A nanobody on the sheet of a bacterial acylphosphatase

The surface this nanobody covers is mostly beta sheet, with a short asparagine-bearing loop. Its strands mix exposed hydrophobic side chains with glutamates, lysines and small polar groups. The target is a bacterial acylphosphatase.

Target sequence: MKLAEILVTGKVQGVWFRDFVKKNADVLNINGWVKNNNNGTVSITVEGKEKEIDRLIDKIKIGSLLSKVENVEVNWQPCFNKYNSFKIIR

Starting nanobody: QVQLQESGGGLVQAGGSLRLSCKASGILLRNNVVTWYRQAPGKERELVALITRRGAIKTVDSVKGRFTISRDNVQNTVYLEMNNLKPEDTAVYYCNAHHWIRDIEYWGQGTQVTVSS

Predicted complex (target, then binder):
């Protein structure tokens, strides 16, 4: 079990990107959250099995239909099972 | 105790150049997404350029090729090199530091850039 802190840069707000991340996280049994930042980037924190988080990151790099993901930065951390669901923070 | 101090603004002729600096104290800019915004009179504040923790850069189309953002981690300073300035670049330029993952944000006071024709 791992935690990943993820920053996404590109055309990633106003394009259903947070909903795309949540749907994929739910399918992969990954908990955490996703949030739009004021600077146009998207921040994501996830807990789960490393292999499933890697699969989520692959989906994030693809992005939602109308998005254009330009950069994905990942910071791995130990996990303490802090989250029990995946939420969009508005 | 956190402070962002912009400098390097001023009056310049169209076609000229300026280099803005944003020097931080109380935080490390390398742990933040650092963004230059500008606000012209009567307009909304707009993003100009940003640099991420790992050095990824985003620059808006209206200034692409003319403005370059960079970071010096030793001096804890982010720069905006502005070339081929136009009257439409006239604005107050603000430095913003947003922690790369947490919802924590700091603003500078702004520096005036005035481009005369």

Numbering runs sequentially along each chain and follows no antibody scheme. Every structure and binding outcome here is computed, and none is measured. Each step mutates the baseline, meaning the best design so far. Residues belong to the binder unless identified as the target's.

1. What does T52G, in CDR2, do to predicted binding strength? Result: It decreases sharply. T52 rests against target L7 and hydrogen-bonds to target E73, with a side chain that offers both a methyl and a hydroxyl. Glycine has neither, and the variant has no reliable pose. Losing that double role, or loosening the loop, may be responsible.

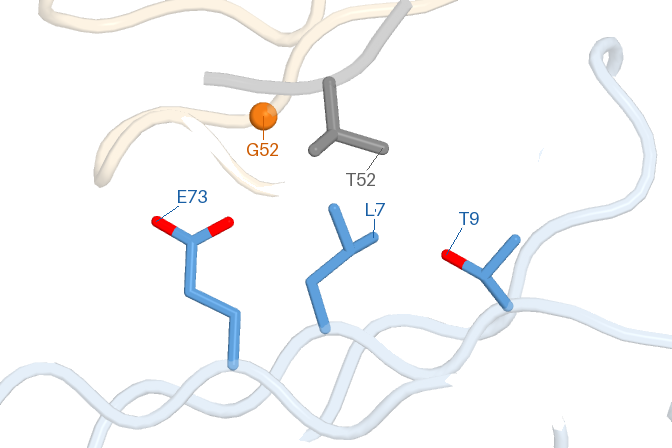
T52G near target L7, T9 and E73, with the old side chain in gray, the new in orange and target residues in blue. Throughout, dashed lines are the polar contacts of just the one model drawn; some don't hold up in repeat predictions, and the text doesn't count them.

2. Can the R54L variant, also in CDR2, out-bind the baseline? Result: Yes, it is predicted to, and R54L is carried forward. Arginine lies against target E73 and hydrogen-bonds to the backbone of target V74. Leucine keeps only the E73 contact, while W100 gains a backbone hydrogen bond to target S43. A compact nonpolar side chain may let the rest of the binder seat better.

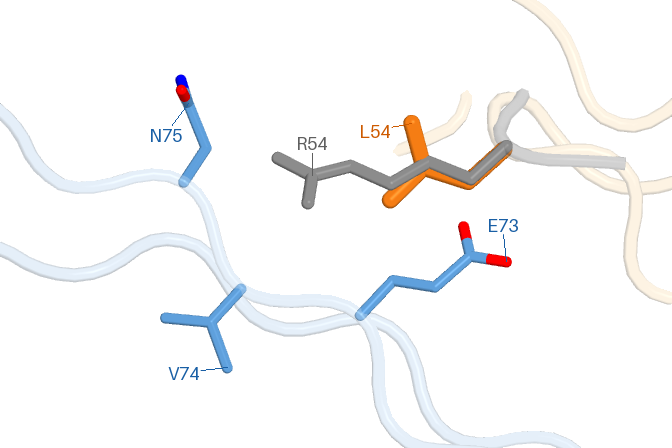
R54L beside target E73, V74 and N75.

3. Would K58Y in CDR2 and W100Y in CDR3 together help or hurt the interaction? Result: They hurt badly in the prediction. K58 forms a salt bridge with target E70, and W100 spreads over target E5, L7 and N75. The pair removes a charge and shrinks a broad ring, but with no trustworthy pose we cannot apportion the loss.

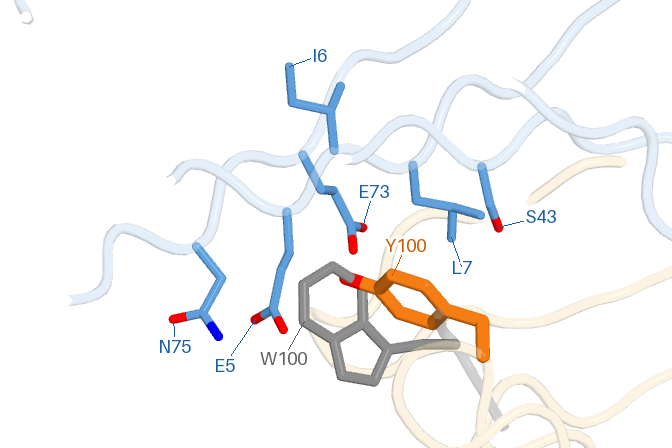
W100Y among target E5, I6, L7, S43, E73 and N75.

4. How does H98T, in CDR3, affect modelled binding strength? Result: It drops steeply. The histidine ring sits against target N37, whereas threonine only grazes target N39, and I101 loses its contact with target S43. A short, branched side chain probably cannot cover the same spot.

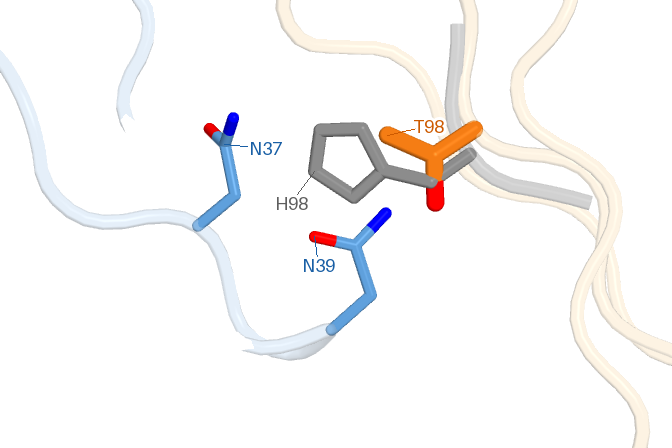
H98T near target N37 and N39.

5. Can a variant with L50P and L54W, both in CDR2, beat the baseline? Result: No, it is predicted to fall far short. L50 just brushes target N39 and T41, and L54 leans on target E73. The variant yields no dependable pose. Proline might distort the backbone, or tryptophan might crowd E73, and this step cannot separate the two.

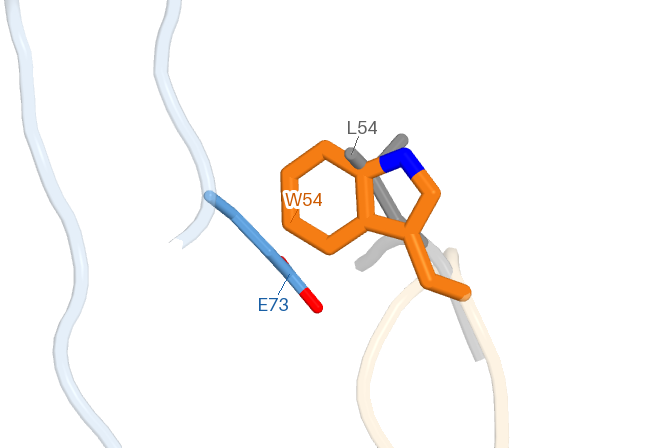
L54W beside target E73, with the variant laid onto the earlier design's pose.

6. Is V33A, in CDR1, a help or a hindrance? Result: A major hindrance to predicted binding. V33 nestles against target L7, and with alanine the binder has no convincing placement. The two lost methyl groups plausibly help bury that exposed leucine.

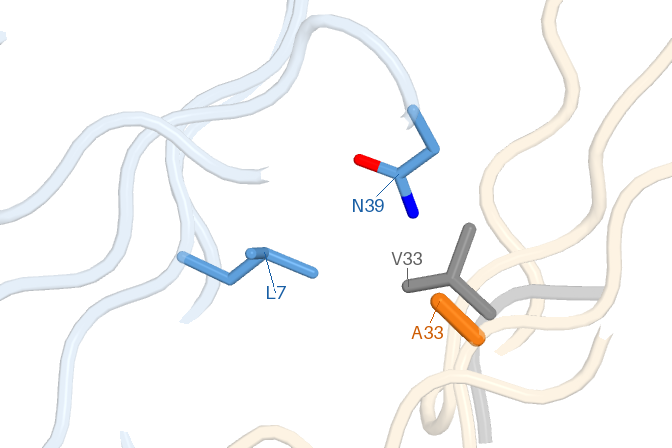
V33A near target L7 and N39.

7. What effect do N32Y in CDR1 and K58R in CDR2 have on binding strength? Result: The computed strength increases, and both mutations join the baseline. Neither residue at position 32 touches the target consistently. R58 keeps the salt bridge to target E70 and adds contact with target G10, while framework Y37 gains a hydrogen bond to the backbone of target N38. Arginine's longer reach is an appealing explanation, but tyrosine could contribute indirectly.

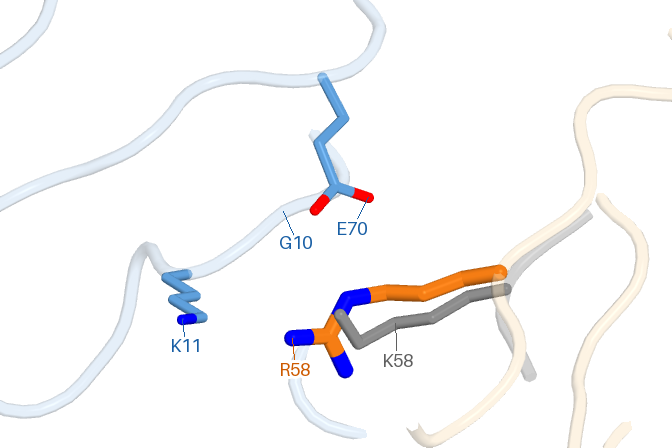
K58R beside target G10, K11 and E70.

8. Can A56R in CDR2, combined with I101V in CDR3, out-bind the baseline? Result: No, the prediction puts it far behind. R56 keeps alanine's contact with target N71 and adds a hydrogen bond to it, and Y37 and T52 also gain contacts. But where I101 touches target E5, W33 and S43, valine reaches only E5. W100 loses its hold on target S43 and N75, and D103 no longer lies against target K35. The CDR3 losses may outweigh the gains, though either mutation could cause them.

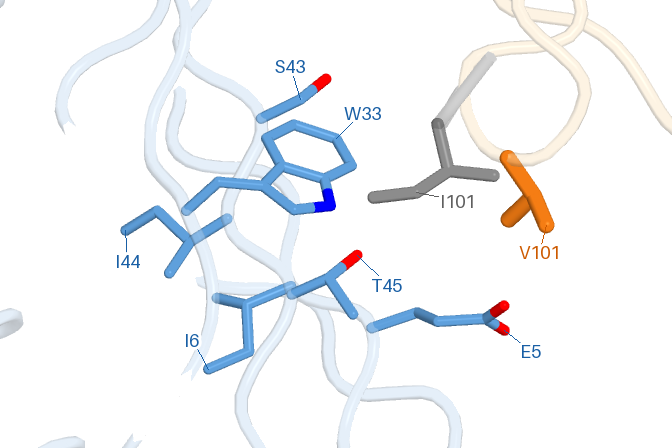
I101V among target E5, I6, W33, S43, I44 and T45.

9. Would R58Y with W100F help or hurt? Result: The pair hurts the modelled interaction severely, and no credible pose emerges. Gone are the arginine that meets target G10 and E70 and the tryptophan that covers target E5, L7 and N75. As in step 3, the charge at 58 and the large ring at 100 disappear together, so neither is tested alone.

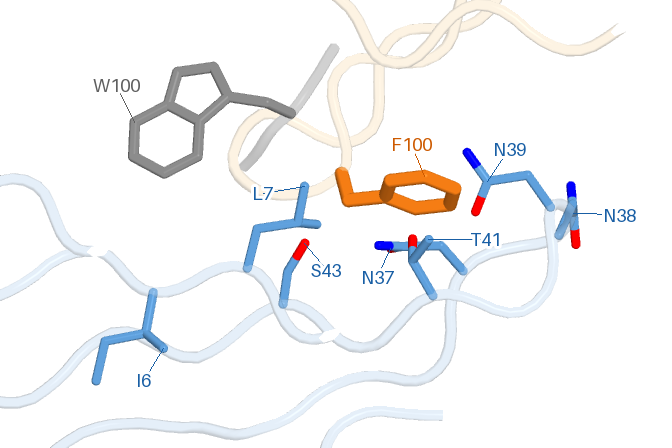
W100F with target I6, L7, N37, N38, N39, T41 and S43, the variant laid onto the earlier design's pose.

10. What is the impact of E105R, in CDR3, on binding strength? Result: It is predicted to decrease. Glutamate hydrogen-bonds to target N38, which arginine merely skims. The loop asparagine seems to suit a partner that can accept a hydrogen bond from its amide.

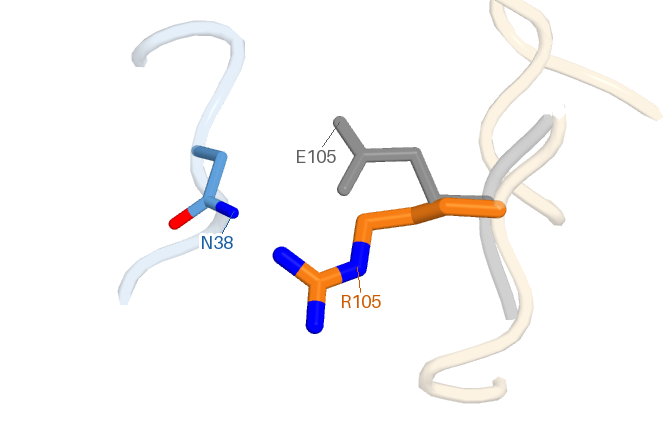
E105R beside target N38.

11. Can the D103E variant, in CDR3, outdo the baseline? Result: No, its predicted binding falls short. Both acids lie against target K35 and form a salt bridge with it, so the contacts do not explain the loss. The extra methylene may add flexibility or spoil the geometry.

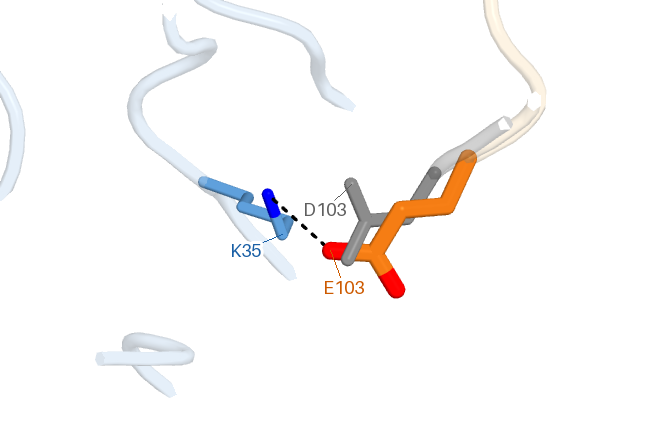
D103E beside target K35.

12. Do L50F and A56G, both in CDR2, help or hurt? Result: They hurt the computed interaction considerably. F50 settles against target T9 and T41, where leucine makes only glancing contact with target N39 and T41. G56, however, trades alanine's contact with target N71 for a faint touch on target N71 and E73, and R58 loses its salt bridge to target E70. Either the added bulk or the looser backbone could be displacing the loop.

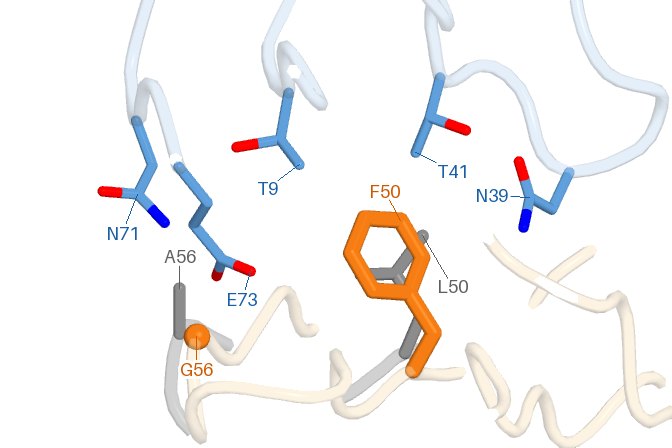
L50F and A56G with target T9, N39, T41, N71 and E73.

13. How does N31P, in CDR1, change binding strength? Result: The predicted strength rises, and N31P enters the baseline. Neither asparagine nor proline has lasting contact with the target, although T52 now also presses against target E73. The contacts explain little here. Proline may stiffen CDR1 in a useful shape.

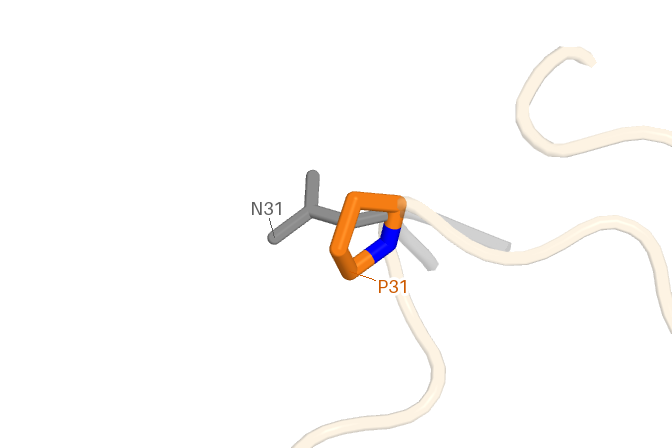
N31P, with no target residue close enough to be drawn.

14. Can D103N with E105L out-bind the baseline? Result: No, it is expected to bind less well. N103 still lies along target K35 but has no charge for the salt bridge, and L105 only grazes target N38, without glutamate's hydrogen bond. R58 gains contact with target T9. Both CDR3 acids lose their polar links, and either loss could matter.

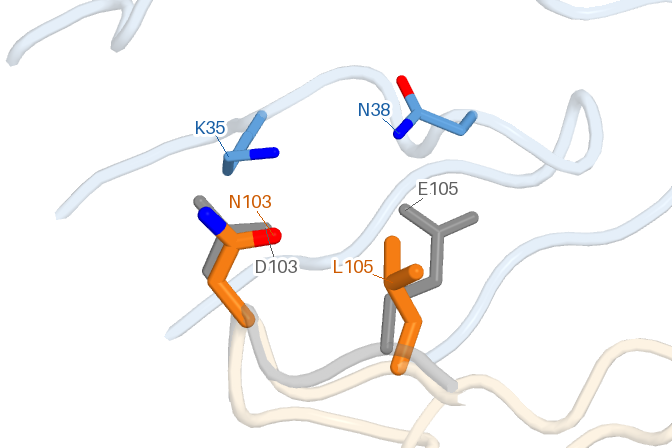
D103N and E105L beside target K35 and N38.

15. Would L54R, restoring the starting residue, help or hurt? Result: It hurts greatly in the model. Arginine keeps contact with target E73 and regains the hydrogen bond to the backbone of target V74, while framework L47 picks up target N39 and R58 picks up target T9. Yet R58 loses its salt bridge to target E70, and W100 its links to target S43 and N75. Taken with step 2, this suggests that R54 makes its local bond at the expense of the wider fit.

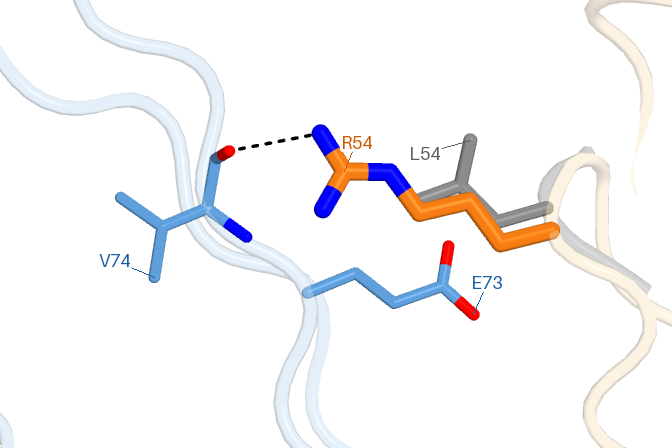
L54R beside target E73 and V74.

16. What does H98R do to binding strength? Result: The modelled strength declines. Arginine retains histidine's contact with target N37 but brings positive charge close to target K35. D103 stops lying against that lysine and E105 loses its hydrogen bond to target N38, although L47 and R58 gain contacts. Repulsion may be unsettling this side of CDR3.

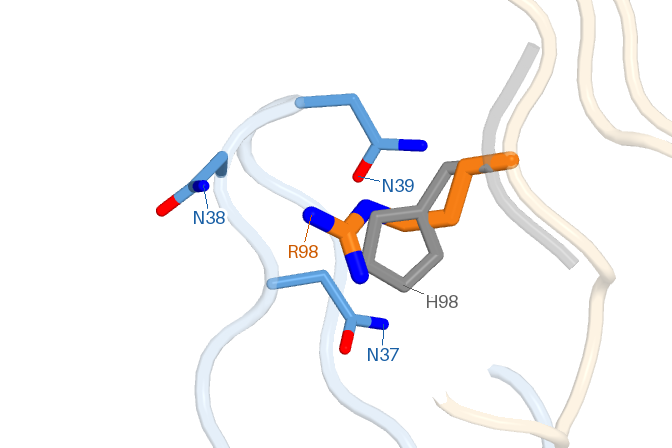
H98R near target N37, N38 and N39.

17. Can A56N together with H98Y beat the baseline? Result: No, it trails in the prediction. N56 keeps contact with target N71 and adds a hydrogen bond to target E73. Y98 stays against target N37 and hydrogen-bonds to it and to target K35. Meanwhile W100 loses target S43 and N75, and I101 loses target W33. The new bonds apparently do not repay that lost fit, though we cannot say which mutation disturbs it.

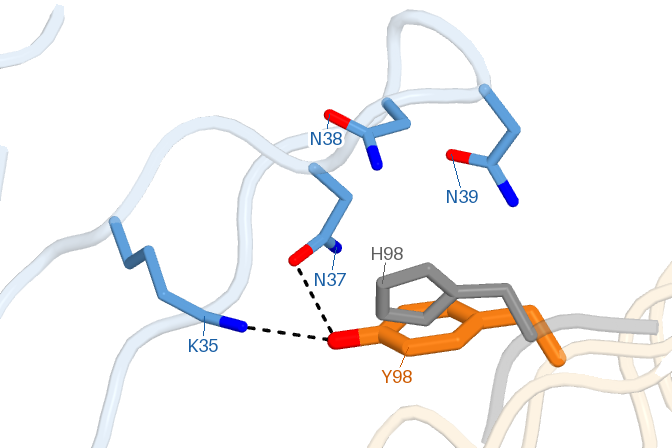
H98Y with target K35, N37, N38 and N39.

18. Does R58H help or hurt the interaction? Result: It is predicted to hurt a great deal. In this baseline, R58 lies on target G10, hydrogen-bonds to its backbone and forms the salt bridge with target E70. Histidine still touches G10, but loses the backbone bond and offers E70 only a hydrogen bond. Shorter and usually neutral, it seems unable to serve both partners as well.

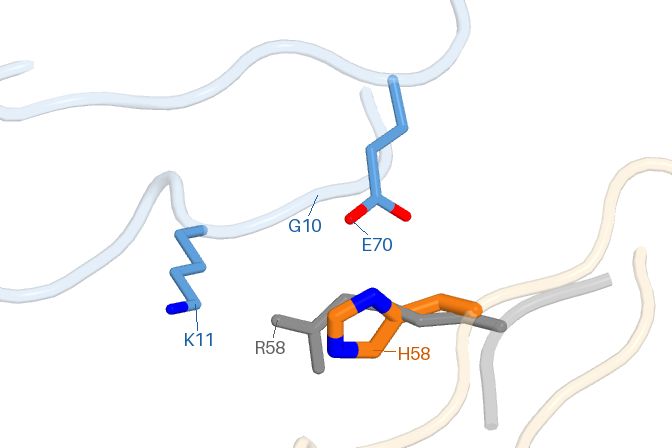
R58H beside target G10, K11 and E70.

19. How do L54R and R58K together affect binding strength? Result: The computed strength falls sharply. R54 again adds the bond to target V74. K58 keeps the hydrogen bond to the backbone of target G10, but neither lies against it nor pairs with target E70. L47 and L50 gain target N39, while W100 loses target S43 and N75 and I101 loses target W33. Since L54R alone brings a large loss in step 15, the lysine's share is unclear.

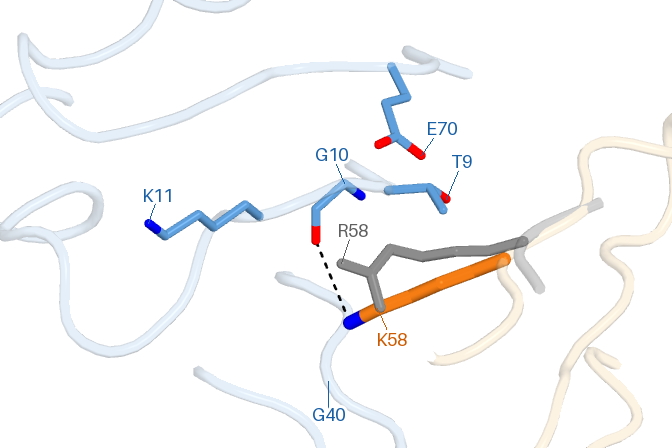
R58K with target T9, G10, K11, G40 and E70.

The best design overall is the baseline from step 13, carrying N31P, N32Y, R54L and K58R. It is predicted to bind far better than the starting nanobody, and its modelled interface is confident.

Final nanobody: QVQLQESGGGLVQAGGSLRLSCKASGILLRPYVVTWYRQAPGKERELVALITRLGAIRTVDSVKGRFTISRDNVQNTVYLEMNNLKPEDTAVYYCNAHHWIRDIEYWGQGTQVTVSS

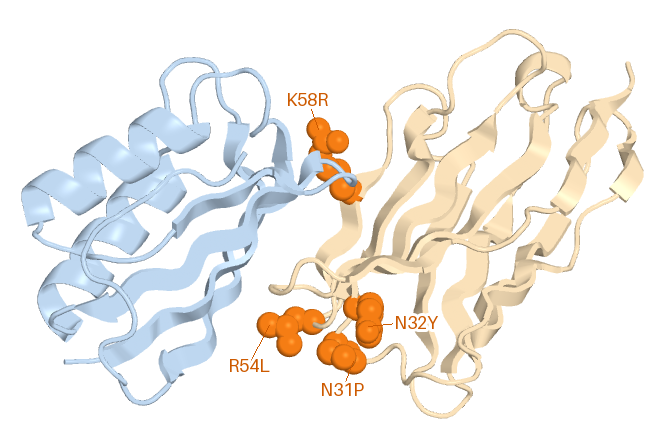
The whole final complex, with the target in pale blue, the binder in pale orange and side chains that differ from the start as orange spheres.

So what does this target want from a binder? The predictions favor covering target L7 with V33, T52 and W100, with the threonine also hydrogen-bonding to target E73. They favor leucine over arginine at 54, beside that same glutamate, and a long cation at 58, where arginine links target G10 and E70. In CDR3 they favor histidine against target N37, a short acid at 103 for target K35 and glutamate at 105 for target N38. Proline at 31 is favored without touching the target. L50, A56, W100 and I101 look worth keeping, as does Y32, although each is tested only alongside another mutation.

The predictions disfavor trimming the side chains around target L7, placing positive charge near target K35 and giving up the salt bridges. They also disfavor new local hydrogen bonds that come with W100 slipping from target S43 and N75.